Researcher: The target is an SCP2 sterol-binding domain-containing protein from Archaeoglobus: MQVEYSRDELGFATILGKILEEKLRDGKKEEIARRINGSVTVECRDLKMSATITFKGDRVVVENGSGGKYLISADLQTLNGLTFGKIGLLGTVKLVIKGRLKIKGMTFAMKFRKLLG

The starting nanobody, numbered sequentially along its chain, is: EVQLQASGGGFVQPGGSLRLSCAASGYLFRYFPMGWFRQAPGKEREFVSAISSGGGGTTYYADSVKGRFTISRDNSKNTVYLQMNSLRAEDTATYYCAPDFAGNYNDPGPALTYWGQGTQVTVSS

Folding the sequences together gives this model.
């Protein structure tokens, strides 16, 4: 699966794009990504940065900025934990309840978490 | 946890050279752009240099250090370097390394959560 992003820019989209490219080399995760529809903005609150991931079926596009249909918003330590596999489903729910993680589109977020985990 | 350790500072005469190192842990180093920043006593922290995360890493320099400083990275060692040549008294500062997520970030404040201890560079006769 192709992940489209700028490879030589400094920016949040480049970071997310490289992470997604690595994750999607796994055929099971590629299958999950093909079934996702829509776009999600990932917002890092403490660094005041955001990027939007758009799933187009046969490819994924990552661009700096906001405007996605769905939202995942947290500080960097929380995003790092979610992305690199140390926080399970129950831990994710606890983060939402405690206000450390804001999600718009919970059904989407559940699918997206399987892609990152 | 994200951890950054800067080292290699010291006392040097004007015109001398130093090489700073920044060891990173808690991240997949190759995904994160890295930057060097400095703070002299009584002054605001300022940008020095940055390097992108790609294999052909793009480099950026403040005008005051361009041509004298060289940033590089070694992803096999999770380390970023700052080679400082032709040092001047105005380069005296505590030098910090941090991920530089914005690249053109005019306000380093949001990055302060990830500053390490820093390393002191003193340039004096």
């Amino acid at each position: 699966m192709q992940v489209e992003y700028s490879r030589d820019e400094l920016g949040f989209a480049t970071i997310l794009g490289k992470i997604l490219e690595e994750k999607l080399r796994d055929g099971k995760k590629e299958e999950i990504a093909r079934r996702i529809n829509g776009s999600v903005t990932v917002e890092c609150r403490d660094l005041k940065m955001s990027a939007t991931i758009t799933f187009k079926g046969d490819r994924v596009v990552v661009e700096n900025g906001s405007g996605g249909k769905y939202l995942i918003s947290a500080d960097l330590q929380t995003l790092n934990g979610l992305t690199f596999g140390k926080i399970g489903l129950l831990g994710t729910v606890k983060l939402v309840i405690k206000g450390r993680l804001k999600i718009k589109g919970m059904t989407f977020a559940m699918k997206f978490r399987k892609l990152l985990g | 946890e994200v951890q950054l350790q800067a080292s290699g500072g010291g006392f040097v005469q004007p015109g001398g050279s130093l090489r700073l190192s920044c060891a990173a842990s808690g991240y997949l180093f190759r995904y994160f752009p890295m930057g060097w920043f400095r703070q002299a006593p009584g002054k605001e922290r300022e940008f020095v240099s940055a390097i992108s995360s790609g294999g052909g890493g793009t480099t950026y320099y403040a005008d005051s250090v361009k041509g004298r400083f060289t940033i590089s990275r070694d992803n096999s060692k999770n380390t970023v370097y700052l080679q400082m040549n032709s040092l001047r008294a105005e380069d005296t500062a505590t030098y910090y390394c941090a991920p530089d997520f914005a690249g053109n970030y005019n306000d380093p404040g949001p990055a302060l959560t990830y500053w390490g201890q820093g390393t002191q560079v003193t340039v004096s006769s």

All structures and outcomes here are inferred from computed predictions rather than measured.

Researcher: The binder's G54 in CDR2 grazes the target's K18, and its A102 in CDR3 grazes L10. Is G54R+A102H favourable for binding?

Modeller: It is predicted to be neutral, so the starting design stays. R54 brings a positive charge near the target's positive K18, and H102 only brushes L47. The binder's S52 gains a hydrogen bond to E9, while its Y114 loses contact with L47, so gains and losses may cancel.

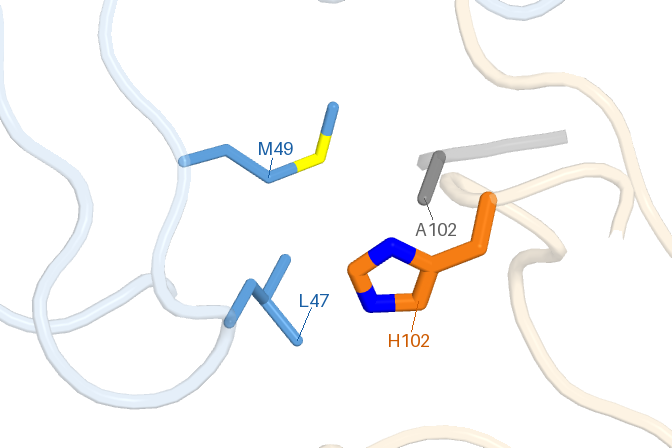
A102H beside the target's L47 and M49, with the old side chain gray, the new one orange and target residues blue. Throughout, dashed lines are the polar contacts of just the one model drawn; the text follows the consensus of the predictions, so the two can differ.

Researcher: F101 in CDR3 lies against the target's I15, L47 and M49, and its backbone hydrogen-bonds to that of G11. Could F101V cost the binder some grip?

Modeller: No, the predicted grip tightens, and this becomes the best design so far. Of those contacts, V101 keeps only M49, but the binder's F32 now reaches L47 and its Y27 gains a backbone hydrogen bond to N80. The smaller side chain probably lets CDR1 settle more closely against the target.

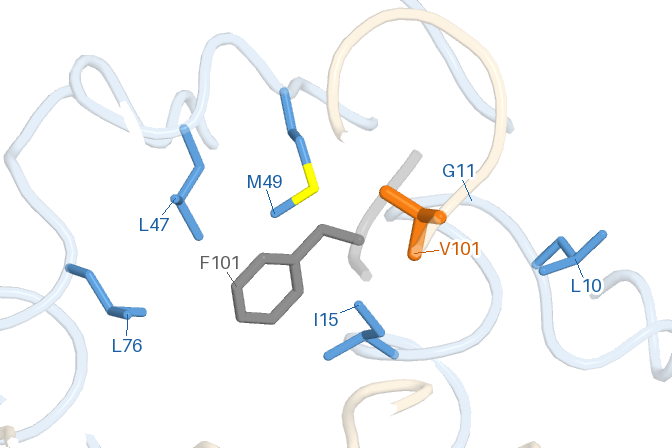
F101V among the target's L10, G11, I15, L47, M49 and L76.

Researcher: Y31 in CDR1 rests against the target's K18, I19, E22 and F84, and hydrogen-bonds to E22. Does Y31L hurt or help?

Modeller: It hurts predicted binding badly. The variant has no reliable modelled position on the target, so its contacts can't be read. Leucine lacks both the ring and the hydroxyl, which plausibly suit this partly greasy, partly charged patch.

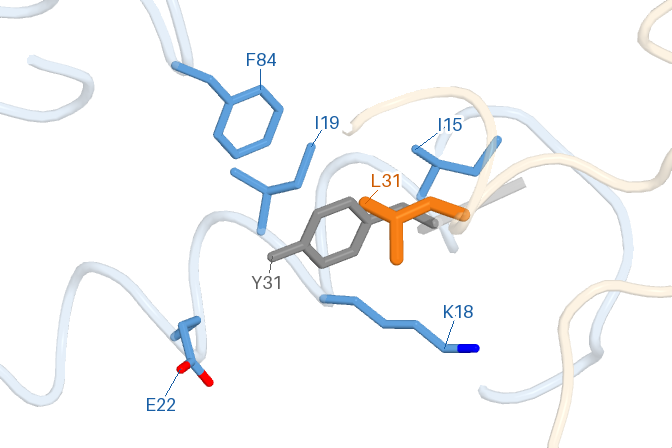
Y31L with the target's I15, K18, I19, E22 and F84.

Researcher: In CDR1, Y27 touches the target's F84 and makes that backbone bond to N80, while F32 sits against I15, L47 and L76. Does Y27W+F32L affect binding?

Modeller: It seems to: predicted binding weakens, and the pair is dropped. Again the binder's placement is uncertain. Leucine may underfill the hydrophobic site, or tryptophan may fit poorly, but this variant can't separate the two.

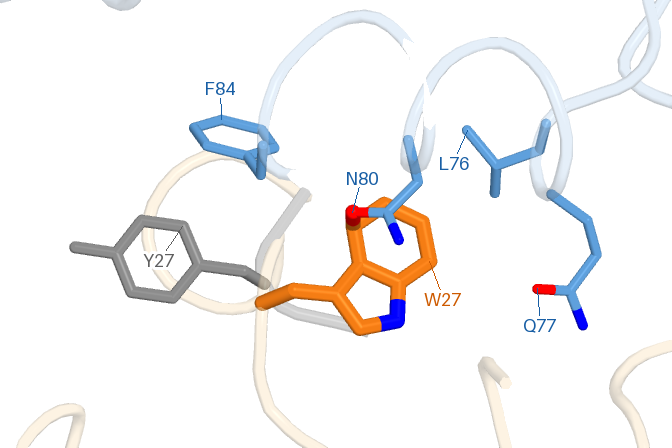
Y27W near the target's L76, Q77, N80 and F84.

Researcher: Y114 in CDR3 hydrogen-bonds to the target's D46 and leans on D46, L47 and L76. Is binding gained or reduced with Y114L?

Modeller: Reduced, by the prediction, so tyrosine stays. L114 holds only L76. The binder's P33 and Y60 pick up I15 and L10, though its V2 loses N80. Tyrosine probably suits the spot because its ring covers the leucines while its hydroxyl reaches the aspartate.

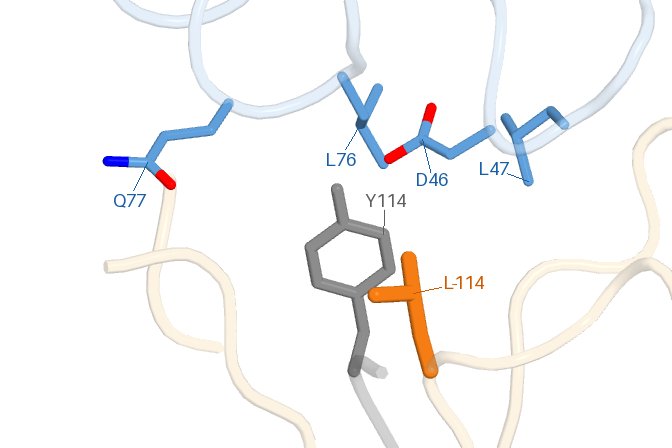
Y114L with the target's D46, L47, L76 and Q77.

Researcher: Neither D100 nor T113 in CDR3 touches the target consistently. Does D100V+T113K improve complementarity?

Modeller: Yes, modelled binding improves, making this the best design so far. K113 forms a salt bridge with the target's D46, V100 skims L10, and the binder's Y105 now meets L10 too. The new charge pair is an appealing explanation, but removing an acid near a hydrophobic residue could also contribute.

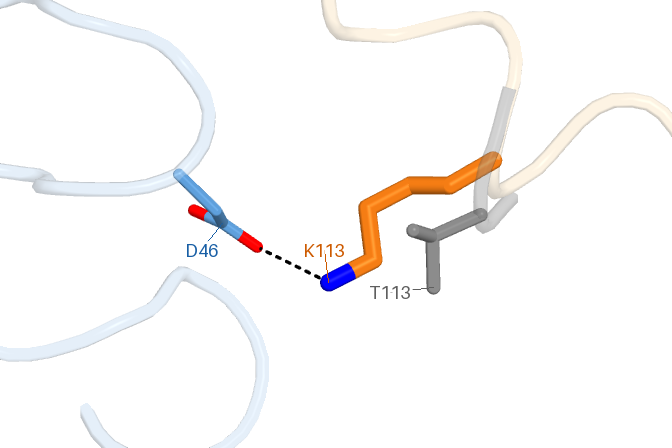
T113K beside the target's D46.

Researcher: The binder's G54 only grazes the target's K18, and G103 in CDR3 only grazes L10. Would you call G54S+G103R favourable?

Modeller: No, it is predicted to be unfavourable and isn't kept. S54 hydrogen-bonds to the target's E9 and R103 lies against M49, but the binder shifts. Its A102 gains a backbone bond with L10, while V2 loses Q77 and N80, and Y27 loses its bond to N80. Those losses may outweigh the gains.

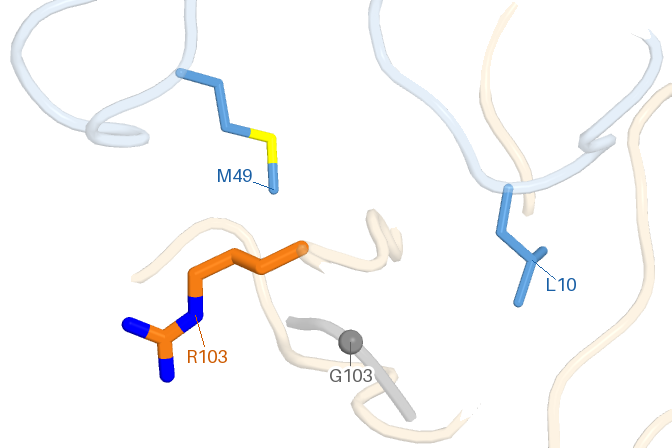
G103R with the target's L10 and M49.

Researcher: In CDR3, V100 lightly touches the target's L10, and A111 lightly touches L47. Could V100W+A111I loosen the grip?

Modeller: Yes, the computed grip loosens, so both are set aside. W100 and I111 make fuller contact with those leucines, and the binder's A102 gains a backbone bond with L10, yet its Y114 loses L47. The added bulk may just displace a useful contact.

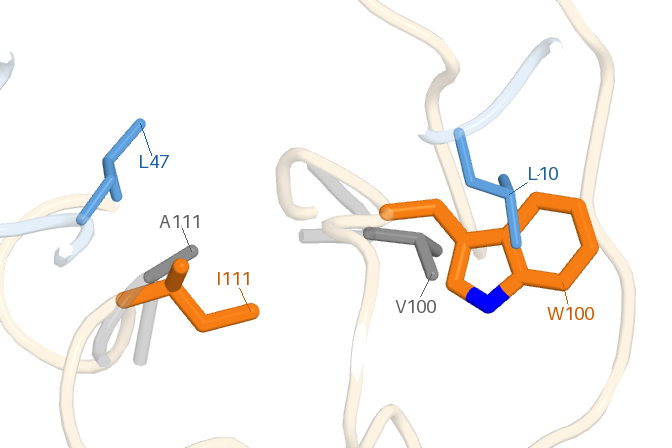
V100W+A111I with the target's L10 and L47.

Researcher: P110 in CDR3 sits against the target's L47 and K48. Say whether P110S hurts or helps.

Modeller: Neither, in the prediction, and proline stays. S110 still touches L47 and hydrogen-bonds to its backbone, but no longer meets K48. That looks like an even trade.

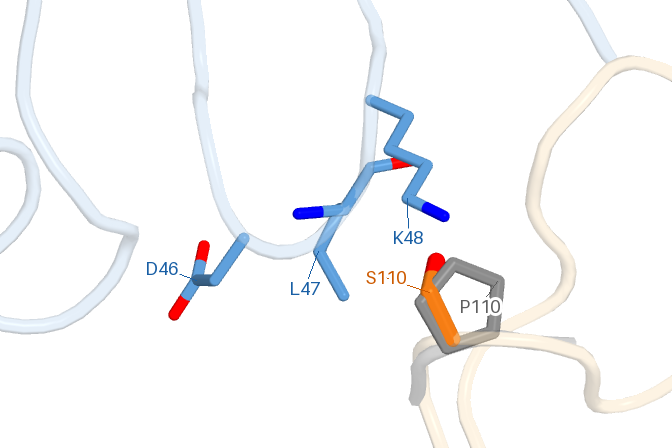
P110S near the target's D46, L47 and K48.

Researcher: In CDR3, G103 skims the target's L10 and Y105 rests on it. Tell me whether G103R+Y105F affects binding.

Modeller: It seems to: predicted binding improves, and this is now the best design so far. R103 forms a salt bridge with the target's D8 and lies along L10, F105 stays on L10, and the binder's S53 gains a backbone bond to K18. Arginine plausibly suits this loop, offering charge to the acid and a carbon stem to the leucine. It missed D8 when paired with G54S, though, so context matters, and neither substitution earns sole credit.

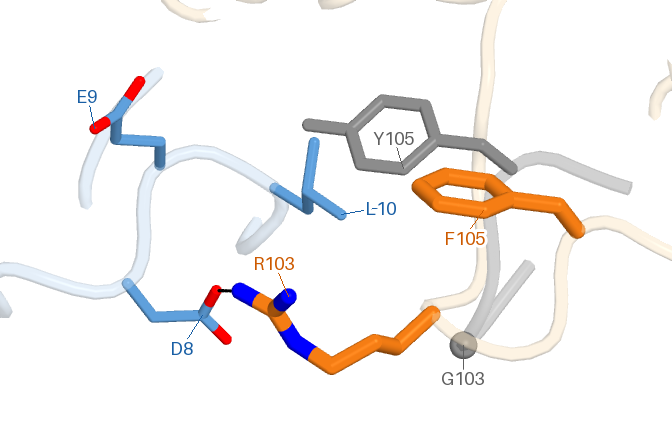
G103R+Y105F with the target's D8, E9 and L10.

Researcher: The binder's Y27 contacts the target's N80 and F84, and its Y114 contacts D46, L47 and L76. Is binding gained or reduced with Y27F+Y114W?

Modeller: Predicted binding is sharply reduced, so both tyrosines stay. F27 touches L76 instead of N80 and F84. W114 keeps the same neighbours but lacks the hydrogen bond to D46. The binder's V2 also loses Q77 and N80, and a new salt bridge from its R30 to E22 doesn't compensate. The lost hydrogen bonds may matter, though either substitution could be responsible.

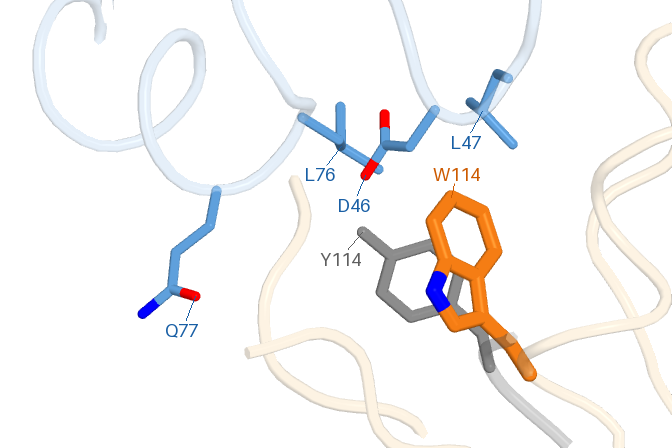
Y114W with the target's D46, L47, L76 and Q77.

Researcher: With the binder's Y27 at the target's N80 and F84, and its P110 at L47 and K48, does Y27W+P110R improve complementarity?

Modeller: No, modelled binding worsens, and the pair is dropped. Both new residues keep their predecessors' contacts, so these don't explain the result. Arginine beside the target's positive K48 may be unwelcome, but W27 has also appeared in another weakened variant.

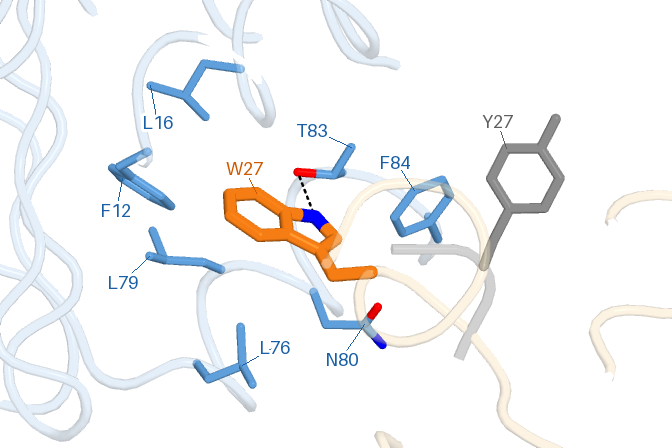
Y27W near the target's L76, L79, N80, T83 and F84, with the old binder laid onto the new pose.

Researcher: The binder's F32 nestles against the target's I15, L47 and L76. Is F32Y a favourable change?

Modeller: No, it is predicted to be strongly unfavourable, so phenylalanine stays. Y32 loses L47, the binder's V2 and Y27 lose their hold on N80, and its L28 loses L79. The only chemical difference is a hydroxyl, which probably fits poorly among these hydrophobic side chains and nudges CDR1 out of place.

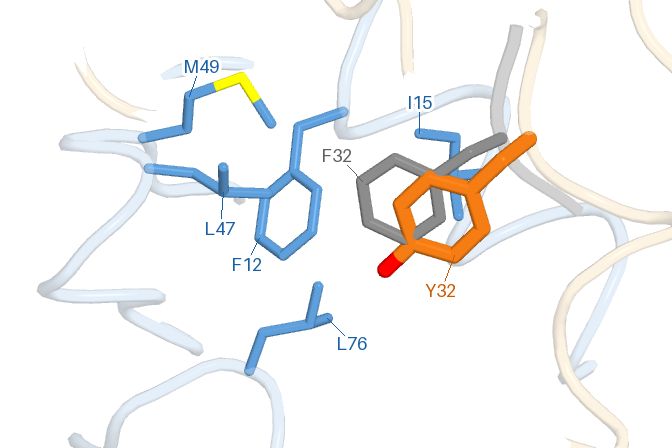
F32Y among the target's F12, I15, L47, M49 and L76.

Researcher: The binder's V101 touches the target's L47 and M49, while R103 pairs with D8 and lies along L10. Could V101F+R103G cost some grip?

Modeller: Yes, the predicted grip loosens greatly, and neither reversal is kept. F101 touches the same residues as valine, but G103 has no lasting contact, so the salt bridge is gone. That loss may contribute, as may the bulk at 101, where valine already fared better on its own.

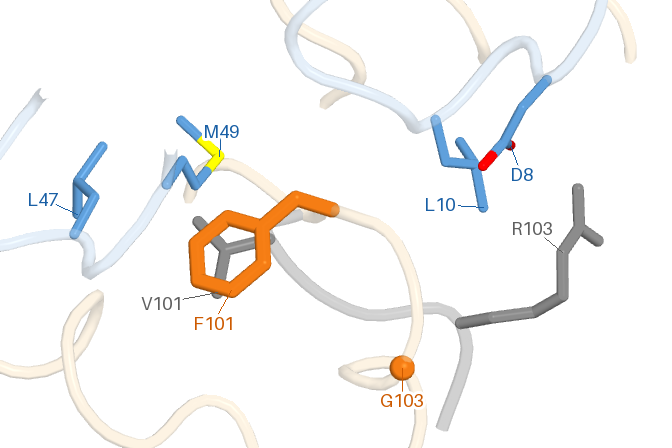
V101F+R103G with the target's D8, L10, L47 and M49.

Researcher: L28 in CDR1 fits among the target's I19, L76, L79, N80 and F84, with a backbone bond to N80. Y31 meets K18, I19 and F84 and hydrogen-bonds to E22. Does L28M+Y31K hurt or help?

Modeller: It hurts considerably in the prediction and is discarded. M28 trades the target's F84 for T83. K31 forms a salt bridge with E22 and keeps I19, but loses K18 and F84, while the binder's Y27 moves to I19 and E22. The charge pair apparently can't make up for the disturbed packing.

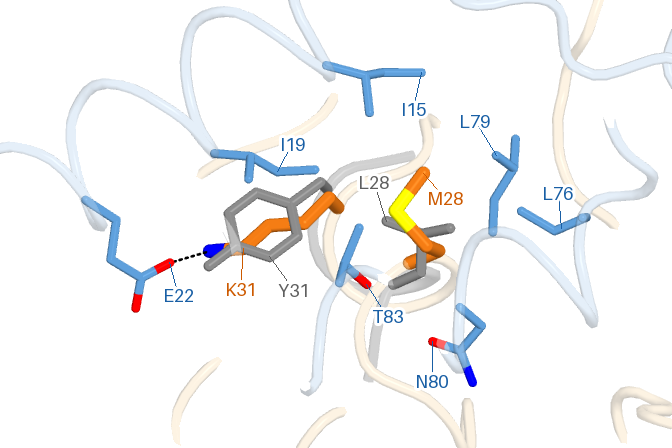
L28M+Y31K with the target's I15, I19, E22, L76, L79, N80 and T83.

Researcher: Starting from those same L28 and Y31 contacts, does L28I+Y31V affect binding?

Modeller: It seems to: computed binding weakens greatly, so both originals stay. I28 loses the target's L79 and F84, and V31 retains only I19. The binder's R30 pairs with E22, but that is not enough. Hydrophobicity alone seems insufficient here, and shape and reach probably matter too.

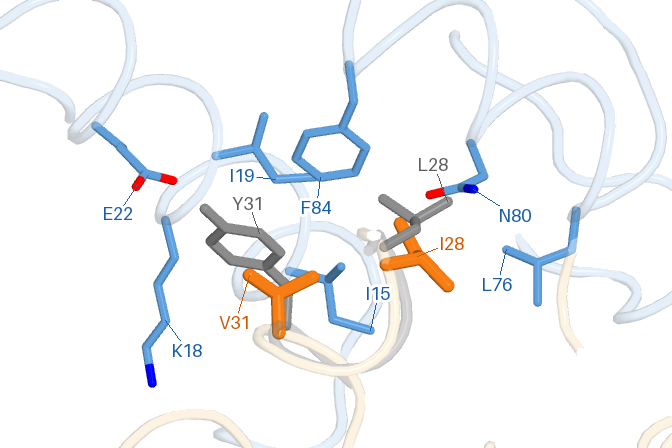
L28I+Y31V with the target's I15, K18, I19, E22, L76, N80 and F84.

Researcher: Take the binder's L28 alone, set among the target's I19, L76, L79, N80 and F84. Is binding gained or reduced with L28Y?

Modeller: Greatly reduced, as predicted, and leucine stays. Y28 touches only N80 and loses the backbone bond. Its neighbours suffer too: Y27 loses its bond to the target's N80, F29 loses L76, and Y31 loses F84. The ring is probably too large for the hollow that leucine fills.

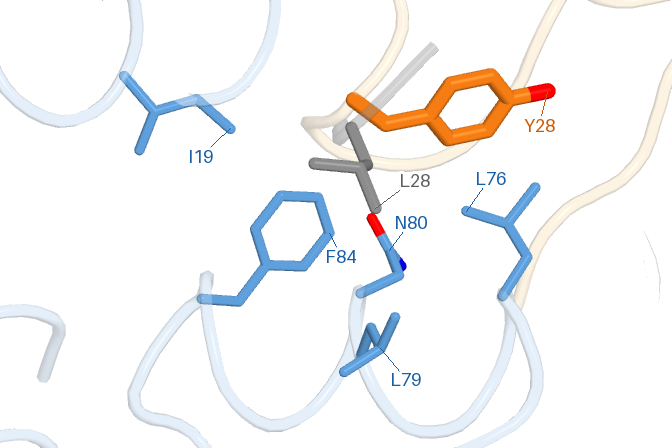
L28Y with the target's I19, L76, L79, N80 and F84.

Researcher: Which design comes out best overall?

Modeller: The one carrying D100V+F101V+G103R+Y105F+T113K, all in CDR3. It is predicted to bind far better than the start, with a confidently modelled interface. Its sequence is: EVQLQASGGGFVQPGGSLRLSCAASGYLFRYFPMGWFRQAPGKEREFVSAISSGGGGTTYYADSVKGRFTISRDNSKNTVYLQMNSLRAEDTATYYCAPVVARNFNDPGPALKYWGQGTQVTVSS

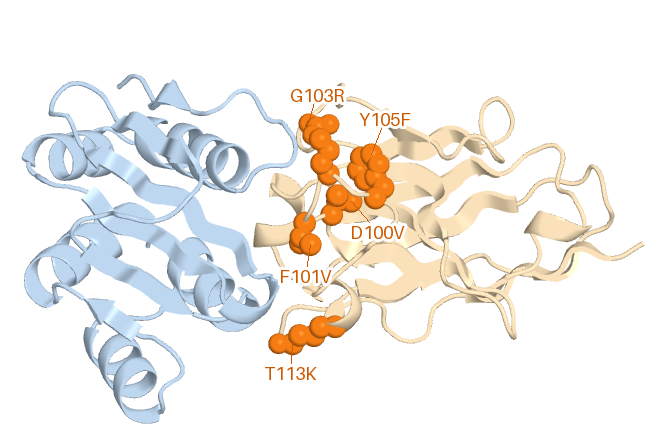
The whole final complex, with the target pale blue, the binder pale orange and side chains that differ from the start as orange spheres.

Researcher: What does this target want from a binder?

Modeller: The predictions favor a closely fitted CDR1 on the target's hydrophobic helical surface. That means leucine at binder position 28 among I19, L76, L79 and F84, phenylalanine at 32 against I15, L47 and L76, and tyrosine at 31 to cover I19 and reach E22. The backbones at 27 and 28 bond to the target's N80, and no variant replacing Y27 does as well, though each carries another change.

In CDR3, they favor a small hydrophobic residue at 101 beside the target's L47 and M49, and tyrosine at 114 spanning D46, L47 and L76. The best design also sets R103 and K113 against the target's acidic D8 and D46, with V100 and F105 near L10, although these arrive in pairs. Position 110 tolerates serine.

The predictions argue against a bulky ring at 28 or 101, a hydroxyl at 32, and giving up the tyrosine at 31 or 114. New contacts elsewhere tend not to pay when they come at the expense of CDR1's fit.